# A minibinder for a Clostridium LAGLIDADG endonuclease

The target is a LAGLIDADG family homing endonuclease from Clostridium.

Target sequence: MLNVEESFIGDFIRGIFDGDGSVYINTTKNKLSNGDIKEYKYLNVSISTGSINMAKQLSNLLNQKSIKAKIVKDSRKFHECWYVKIYEKNSILNLYKLMYTDAKLYMHRKKNVFNMMI

Starting binder sequence: MKKFKNIEDLIKELEKLMKELEKKSSKKSKIAVTIIKIMIAMLKEKLKKGDSDDDEEFLLQKQVYFNRLLAFIASSDDDDN

The two are predicted to dock like this:
């Protein structure tokens, strides 16, 4: 059960994630020397924003909650586009717990992608 | 409970609150300032796009969040500093 502060911060982050967040399973296939195919699956988790200031502040907030995040610019766009990406497995778990513990309103599709891997 | 007429009104009140909180050095006030900065950036981006046709549900959600932010700030964390 989250305390009152964590519940408030979790609801805030989840609101942003439901609107501008992305979660999907990345699948990598490696062919072994014996010809077998080995499949590796990972979660890719990010939040997009057109504001570097938002990206910086969101990264700061996430790090205060033990969620390591990196800011990445999408250099391919005419418009300014920044991603706050979470790579580390423990950080993804902490983000999931922060956003969805005791949550009553959320995007089911995005939560379900986490559930496939957590 | 504070109600806001529009996005500009909400930004104005967030900036006012941020200035008051920046006088403090508690951990909780620093977190609140960080949240306010995120909210202002999001609201300014929405205004820039001219989404005045966004339903009142968006503004209502932000009003609820502002009031929760005030309650978060008003808790006893000021004793940390």
């Amino acid at each position: 059960m989250l305390n009152v502060e964590e519940s408030f911060i979790g609801d805030f982050i989840r609101g942003i994630f439901d609107g501008d967040g992305s979660v999907y399973i990345n699948t990598t296939k490696n062919k072994l020397s014996n010809g077998d195919i080995k499949e590796y699956k990972y979660l890719n988790v990010s939040i997009s924003t057109g504001s570097i200031n938002m990206a910086k502040q969101l990264s700061n907030l996430l790090n205060q909650k033990s969620i390591k995040a990196k800011i990445v610019k999408d250099s391919r766009k005419f418009h300014e586009c920044w991603y706050v990406k979470i790579y580390e497995k423990n950080s993804i778990l902490n983000l999931y717990k922060l956003m969805y513990t005791d949550a009553k309103l959320y995007m089911h599709r995005k939560k379900n992608v986490f559930n496939m891997m957590i | 409970m504070k109600k806001f007429k529009n996005i500009e009104d909400l930004i104005k009140e967030l900036e006012k609150l941020m200035k008051e909180l920046e006088k403090k050095s508690s951990k909780k006030s620093k977190i609140a300032v960080t949240i306010i900065k995120i909210m202002i950036a999001m609201l300014k981006e929405k205004l820039k796009k001219g989404d005045s046709d966004d339903d009142e549900e968006f503004l209502l959600q932000k009003q609820v969040y502002f009031n929760r932010l005030l309650a978060f700030i008003a808790s006893s964390d000021d004793d940390d500093n």

Every structure and binding outcome here is computed, and none has been measured.

## Helix 3 and the middle of helix 2

Does the binder attach to the target better after p.Tyr65Arg?

Prediction: No, it attaches far less well than the incumbent, here the starting design. Binder Tyr65 rests against target Asp11 and Phe12, whereas the arginine candidate has no reliable bound arrangement. Arginine might seem a good partner for Asp11, but it probably cannot match an aromatic ring beside the nonpolar Phe12.

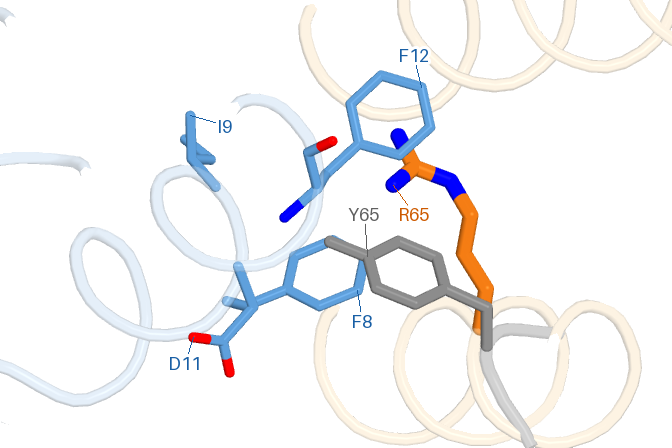
The p.Tyr65Arg replacement overlaid on the incumbent's pose near target Phe8, Asp11 and Phe12, with the old side chain gray, the new one orange and target residues blue. In every panel, a dashed line is a polar contact in that particular model; a bond that most other predictions lack is treated as absent in the text.

What do p.Ile38Ser and p.Leu69Val together do to the interaction?

Prediction: They loosen it greatly. Binder Ile38 nestles among target Phe12, Met54, Gln57, Leu58 and Leu61, while binder Leu69 touches target Phe8. The candidate cannot be placed with confidence. Both replacements shrink a hydrophobic side chain, and serine adds polarity, so lost nonpolar packing is a likely cause, though their shares cannot be separated.

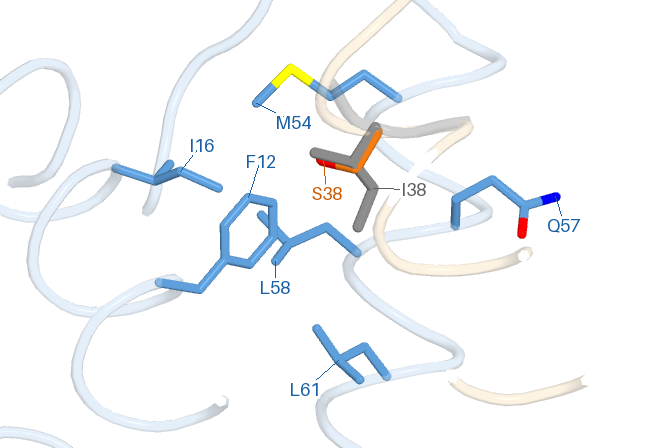
The p.Ile38Ser replacement overlaid on the incumbent's pose among target Phe12, Met54, Gln57, Leu58 and Leu61.

Is the binder weaker with p.Glu45Met and p.Arg68Gln?

Prediction: Yes, much weaker. Binder Glu45 only grazes target Gly50, but binder Arg68 lies against target Phe8 and Asp11 and forms a salt bridge with the latter. No dependable complex emerges for the candidate. Neutral glutamine cannot keep that bridge, which makes it the likelier culprit, although this pair alone cannot show it.

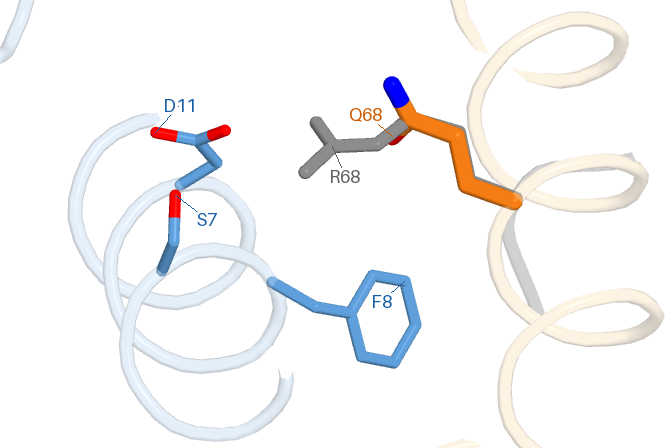
The p.Arg68Gln replacement overlaid on the incumbent's pose beside target Ser7, Phe8 and Asp11.

Does the p.Arg68Trp candidate outperform the incumbent at binding?

Prediction: No, it underperforms badly. The binder's arginine both covers target Phe8 and pairs with target Asp11; with tryptophan, the binding mode is uncertain. A large ring could in principle suit Phe8, but it offers the aspartate no positive charge. This single replacement suggests that nonpolar bulk cannot stand in for the charged, flexible arginine.

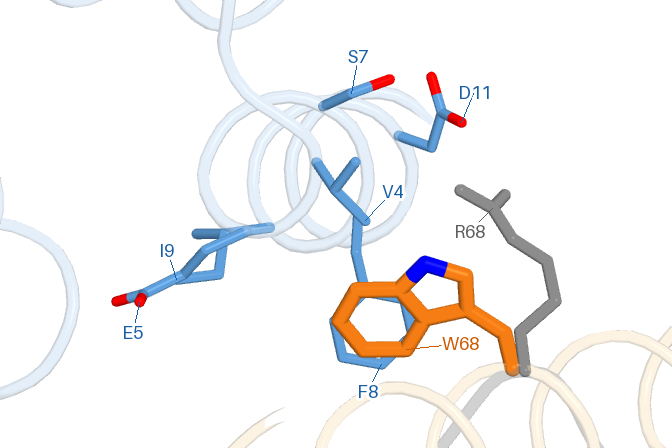
The p.Arg68Trp replacement overlaid on the incumbent's pose near target Glu5, Phe8 and Asp11.

## The polar rim and the Asp11 patch

Does p.Lys37Gln help the binder attach better?

Prediction: Yes, it attaches better, and this candidate becomes the incumbent. Binder residue 37 leans on target Gln57 as either lysine or glutamine, and farther along the helix binder Glu45 now settles against target Gly50. Removing a positive charge may suit this spot, but the contacts do not clearly explain the gain.

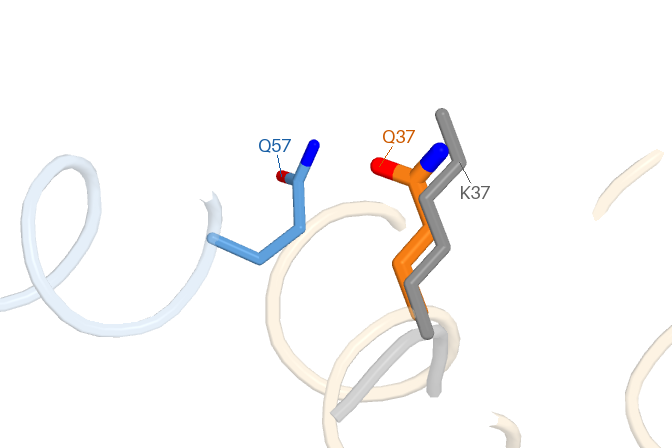
The p.Lys37Gln replacement beside target Gln57.

How does the interaction respond to p.Glu45Met with p.Asp51Pro?

Prediction: It tightens, and both replacements are carried forward. In the incumbent, binder Glu45 touches target Gly50 and hydrogen-bonds to its backbone. Methionine gives up that bond but lies along both Gly50 and Ser51 of the target's loop, perhaps covering it without the cost of burying a charge. Binder residue 51, in a loop of its own, makes no lasting target contact in either form. Proline could stiffen that loop, so neither replacement can take sole credit.

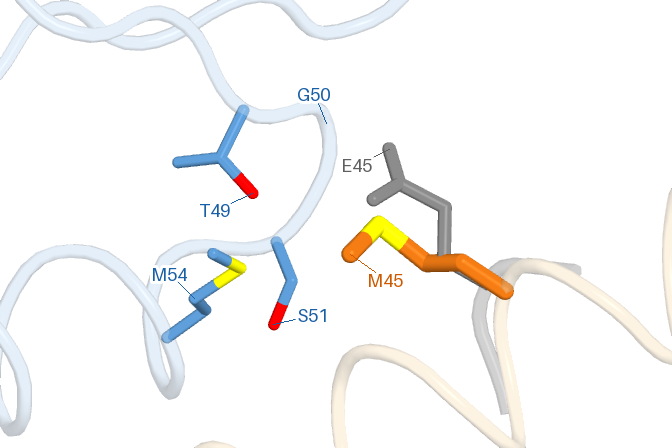
The p.Glu45Met replacement near target Thr49, Gly50, Ser51 and Met54.

Do p.Thr34Ser and p.Ala41Glu make this a weaker binder?

Prediction: Not weaker, just about equivalent, so the incumbent stays. Binder Thr34 packs against target Gln57 and Leu61; serine trades that for a hydrogen bond to Gln57. Binder Ala41 touches target Met54, and glutamate keeps this contact while reaching target Asn53 and hydrogen-bonding to target Ser51. Elsewhere, binder Ile31 meets target Gln64, and binder Met45 leaves target Gly50. The new polar bonds may simply balance the lost packing.

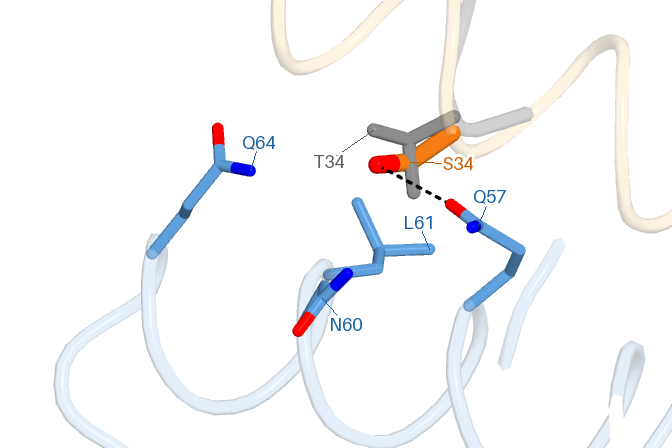
The p.Thr34Ser replacement near target Gln57, Asn60, Leu61 and Gln64.

Can a candidate with p.Thr34Ser and p.Arg68Gln outbind the incumbent?

Prediction: No, it underperforms. Binder Ser34 again swaps packing for a hydrogen bond to target Gln57. Binder Gln68 still touches target Phe8 but loses target Asp11, salt bridge included. Binder Tyr65 also loses the incumbent's hydrogen bond to the Asp11 backbone, and binder Met42 parts from target Ile16. Since serine was tolerated in the previous pairing, the weakened hold on Asp11 is the more plausible cause.

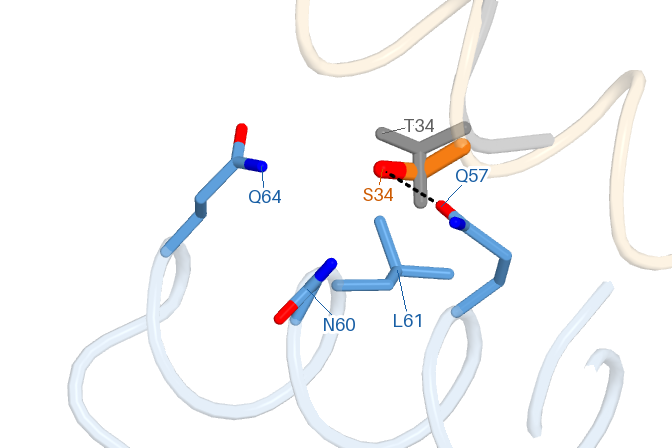
The p.Thr34Ser replacement, in the candidate also carrying p.Arg68Gln, beside target Gln57 and Leu61.

With p.Ala41Glu and p.Arg68Gln, is attachment any better?

Prediction: No, it is far poorer. Binder Glu41 again adds contact with target Asn53 and a hydrogen bond to target Ser51 while keeping target Met54. Binder Gln68 retains only target Phe8, and both the salt bridge and binder Tyr65's backbone bond to target Asp11 disappear. Extra polar contacts at the rim apparently cannot repay what is lost around Asp11.

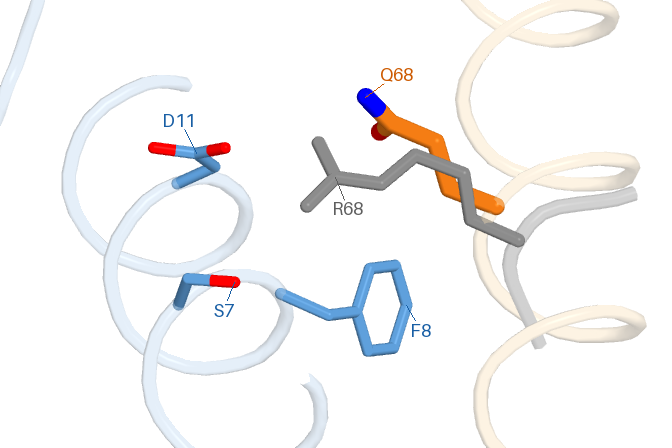
The p.Arg68Gln replacement beside target Ser7, Phe8 and Asp11.

## The Gln64, Glu5 and Asn53 edges

What happens to the interaction with p.Thr34Met and p.Phe72Leu?

Prediction: It tightens, giving a new incumbent with both replacements. Binder residue 34 shifts from target Gln57 and Leu61 to Asn60, Leu61 and Gln64, as the longer methionine stretches along the target helix. Binder Phe72 touches target Glu5, Phe8 and Ile9, while leucine keeps only Glu5. Meanwhile, binder Ile31 gains target Gln64 and binder Tyr65 gains target Phe8. Methionine's reach may help, or the smaller leucine may let its neighbors settle; neither is tested alone.

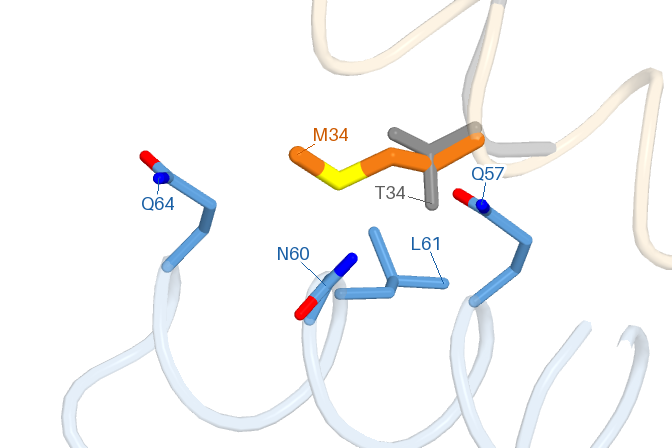
The p.Thr34Met replacement near target Gln57, Asn60, Leu61 and Gln64.

Is binding weaker after p.Ile31Tyr and p.Leu72Arg?

Prediction: Yes, by a wide margin. Binder Ile31 sits against target Gln64 and binder Leu72 against target Glu5, but the candidate finds no convincing docked position. Arginine might have paired with Glu5, yet an opposite charge nearby guarantees nothing. Tyrosine's bulk or a charge close to target Phe8 could be responsible, and the two cannot be told apart here.

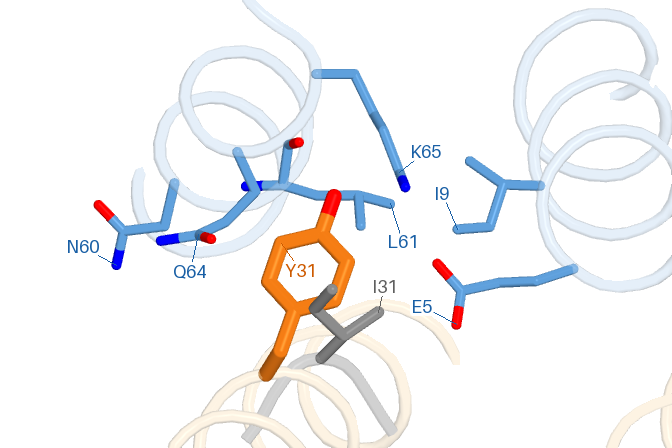
The p.Ile31Tyr replacement overlaid on the incumbent's pose near target Asn60, Leu61, Gln64 and Lys65.

Does p.Gln37Leu outperform the incumbent at binding?

Prediction: No, they perform alike, and glutamine is kept. In this incumbent, binder Gln37 hydrogen-bonds to target Asn53 and rests on target Gln57. Leucine preserves only the Gln57 contact. The hydrogen bond therefore looks dispensable, and either of these uncharged side chains seems to serve.

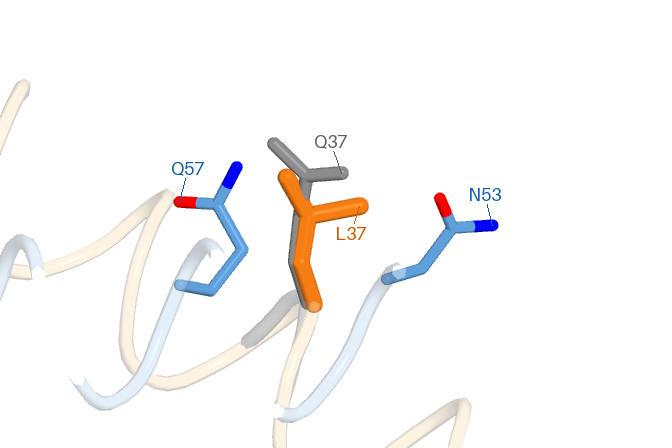
The p.Gln37Leu replacement beside target Asn53 and Gln57.

## The Phe12 patch and its surroundings

Does the binder attach better with p.Lys28Arg and p.Ile38Leu?

Prediction: No, it attaches less well. Binder Lys28 hardly reaches target Glu5, whereas arginine forms a salt bridge with it. Binder Leu38 keeps target Phe12, Gln57 and Leu58 but loses isoleucine's contacts with Met54 and Leu61. Binder Met45 picks up target Met54. A poorer fit in the hydrophobic center probably outweighs the new bridge at the edge.

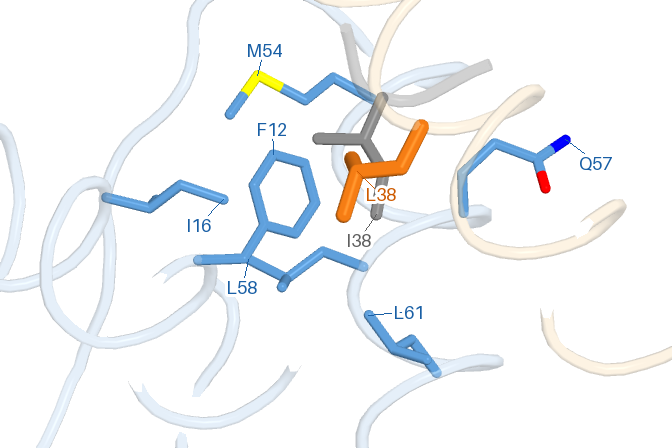
The p.Ile38Leu replacement among target Phe12, Met54, Gln57, Leu58 and Leu61.

What is the effect of p.Met39Gln with p.Arg68Gln on the interaction?

Prediction: It loosens sharply. Binder Met39 lies on target Phe12, and binder Arg68 spans target Phe8 and Asp11; with glutamine at both positions, no trustworthy complex is obtained. A polar amide may suit Phe12 poorly. However, every candidate lacking Arg68 has fared worse, so this says little about position 39 itself.

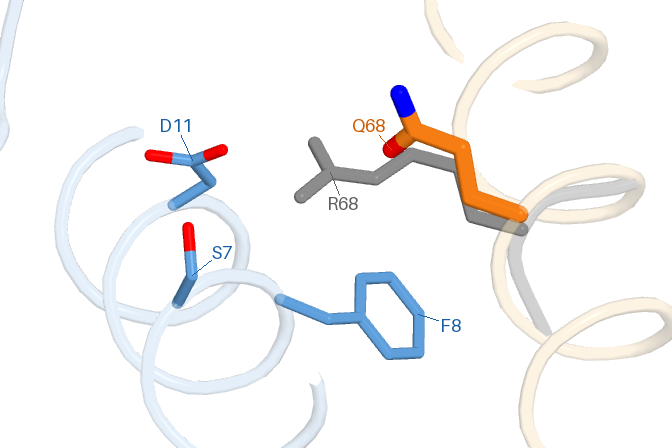
The p.Arg68Gln replacement overlaid on the incumbent's pose near target Ser7, Phe8 and Asp11.

Does p.Ile38Leu on its own make a weaker binder?

Prediction: Yes, a far weaker one. Binder Leu38 again loses target Met54 and Leu61. New contacts from binder Ile35 to target Ile9, binder Ala41 to target Asn53 and binder Met45 to target Met54 do not compensate. Leucine has isoleucine's size but branches farther from the backbone, so shape appears to matter as well as hydrophobicity. The milder loss in the earlier pairing suggests that binder Arg28 offset some of the damage.

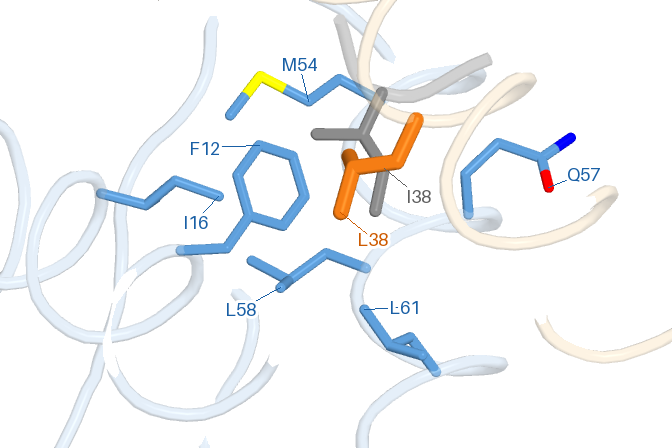
The lone p.Ile38Leu replacement among target Phe12, Met54, Gln57, Leu58 and Leu61.

Does the p.Ile35Phe candidate beat the incumbent at binding?

Prediction: No, it underperforms. Binder Ile35 fits against target Phe8, Phe12 and Leu61. Phenylalanine keeps these and adds target Ile9, while binder Tyr65 gains packing against target Asp11. The added contacts do not explain the decline; the rigid ring may crowd a space that isoleucine already fills.

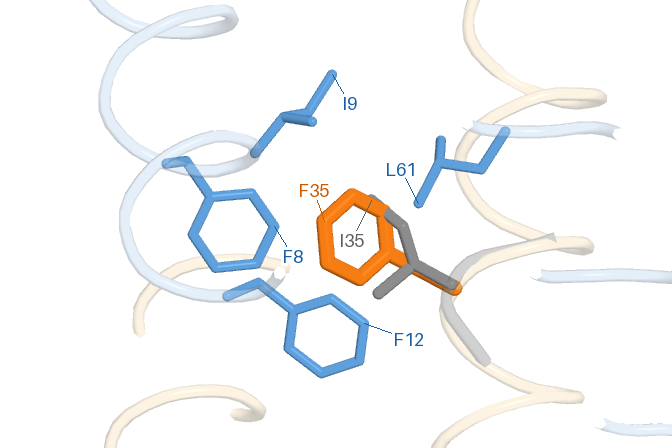
The p.Ile35Phe replacement among target Phe8, Ile9, Phe12 and Leu61.

Is attachment better after p.Lys27Glu?

Prediction: No, it is about as before, and the replacement is not kept. Binder Lys27 only brushes target Gln64, whereas glutamate packs against it and forms a hydrogen bond. Binder Leu72 also gains target Val4 and Phe8. A bond at the margin may earn little because water can satisfy the same groups.

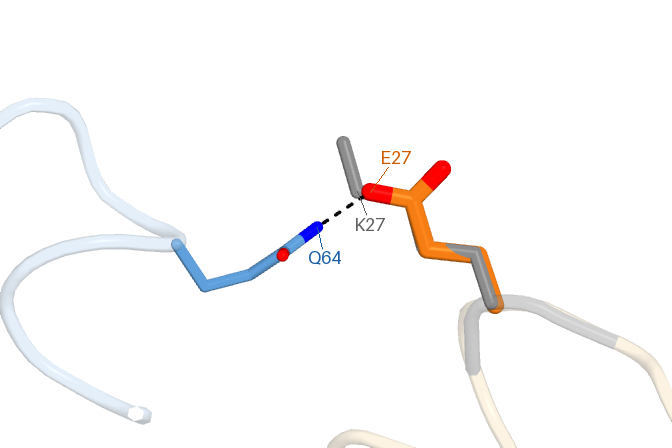
The p.Lys27Glu replacement beside target Gln64.

## What the target wants from a binder

The best design carries p.Thr34Met, p.Lys37Gln, p.Glu45Met, p.Asp51Pro and p.Phe72Leu. It is predicted to bind far better than the starting design, and its interface is modelled with confidence.

Final binder sequence: MKKFKNIEDLIKELEKLMKELEKKSSKKSKIAVMIIQIMIAMLKMKLKKGPSDDDEEFLLQKQVYFNRLLALIASSDDDDN

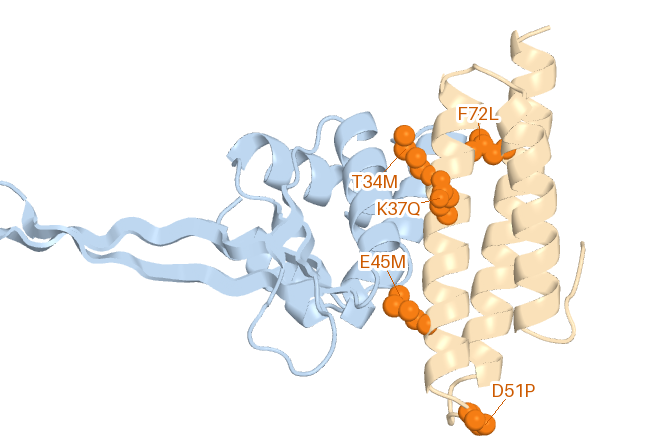
The whole final complex, with the target pale blue, the binder pale orange and the side chains that differ from the start shown as orange spheres.

The predictions favor a closely fitted hydrophobic center on target Phe8, Phe12, Met54, Leu58 and Leu61. Binder Ile35 and Ile38 fill it, and isoleucine is preferred to the alternatives tried at both positions. Binder Met39, Ala41, Met42 and Leu69 add nonpolar packing, though their individual importance is not established.

On binder helix 3, the predictions favor tyrosine at 65, covering target Phe8 and Phe12 and bonding to the Asp11 backbone. They also favor arginine at 68, where it can form the salt bridge to target Asp11.

Around the rim, uncharged side chains fare well: binder glutamine or leucine at 37 beside target Gln57, methionine at 34 along target Leu61 and Gln64, and methionine at 45 over target Gly50 and Ser51. The methionines are supported only alongside their partner replacements, Leu72 and Pro51 respectively.

The predictions argue against giving up binder Arg68, putting arginine at 65, reshaping Ile38 or enlarging Ile35 to an aromatic ring. They also disfavor combining Tyr31 with Arg72, and they give little reward for extra hydrogen bonds at the margins.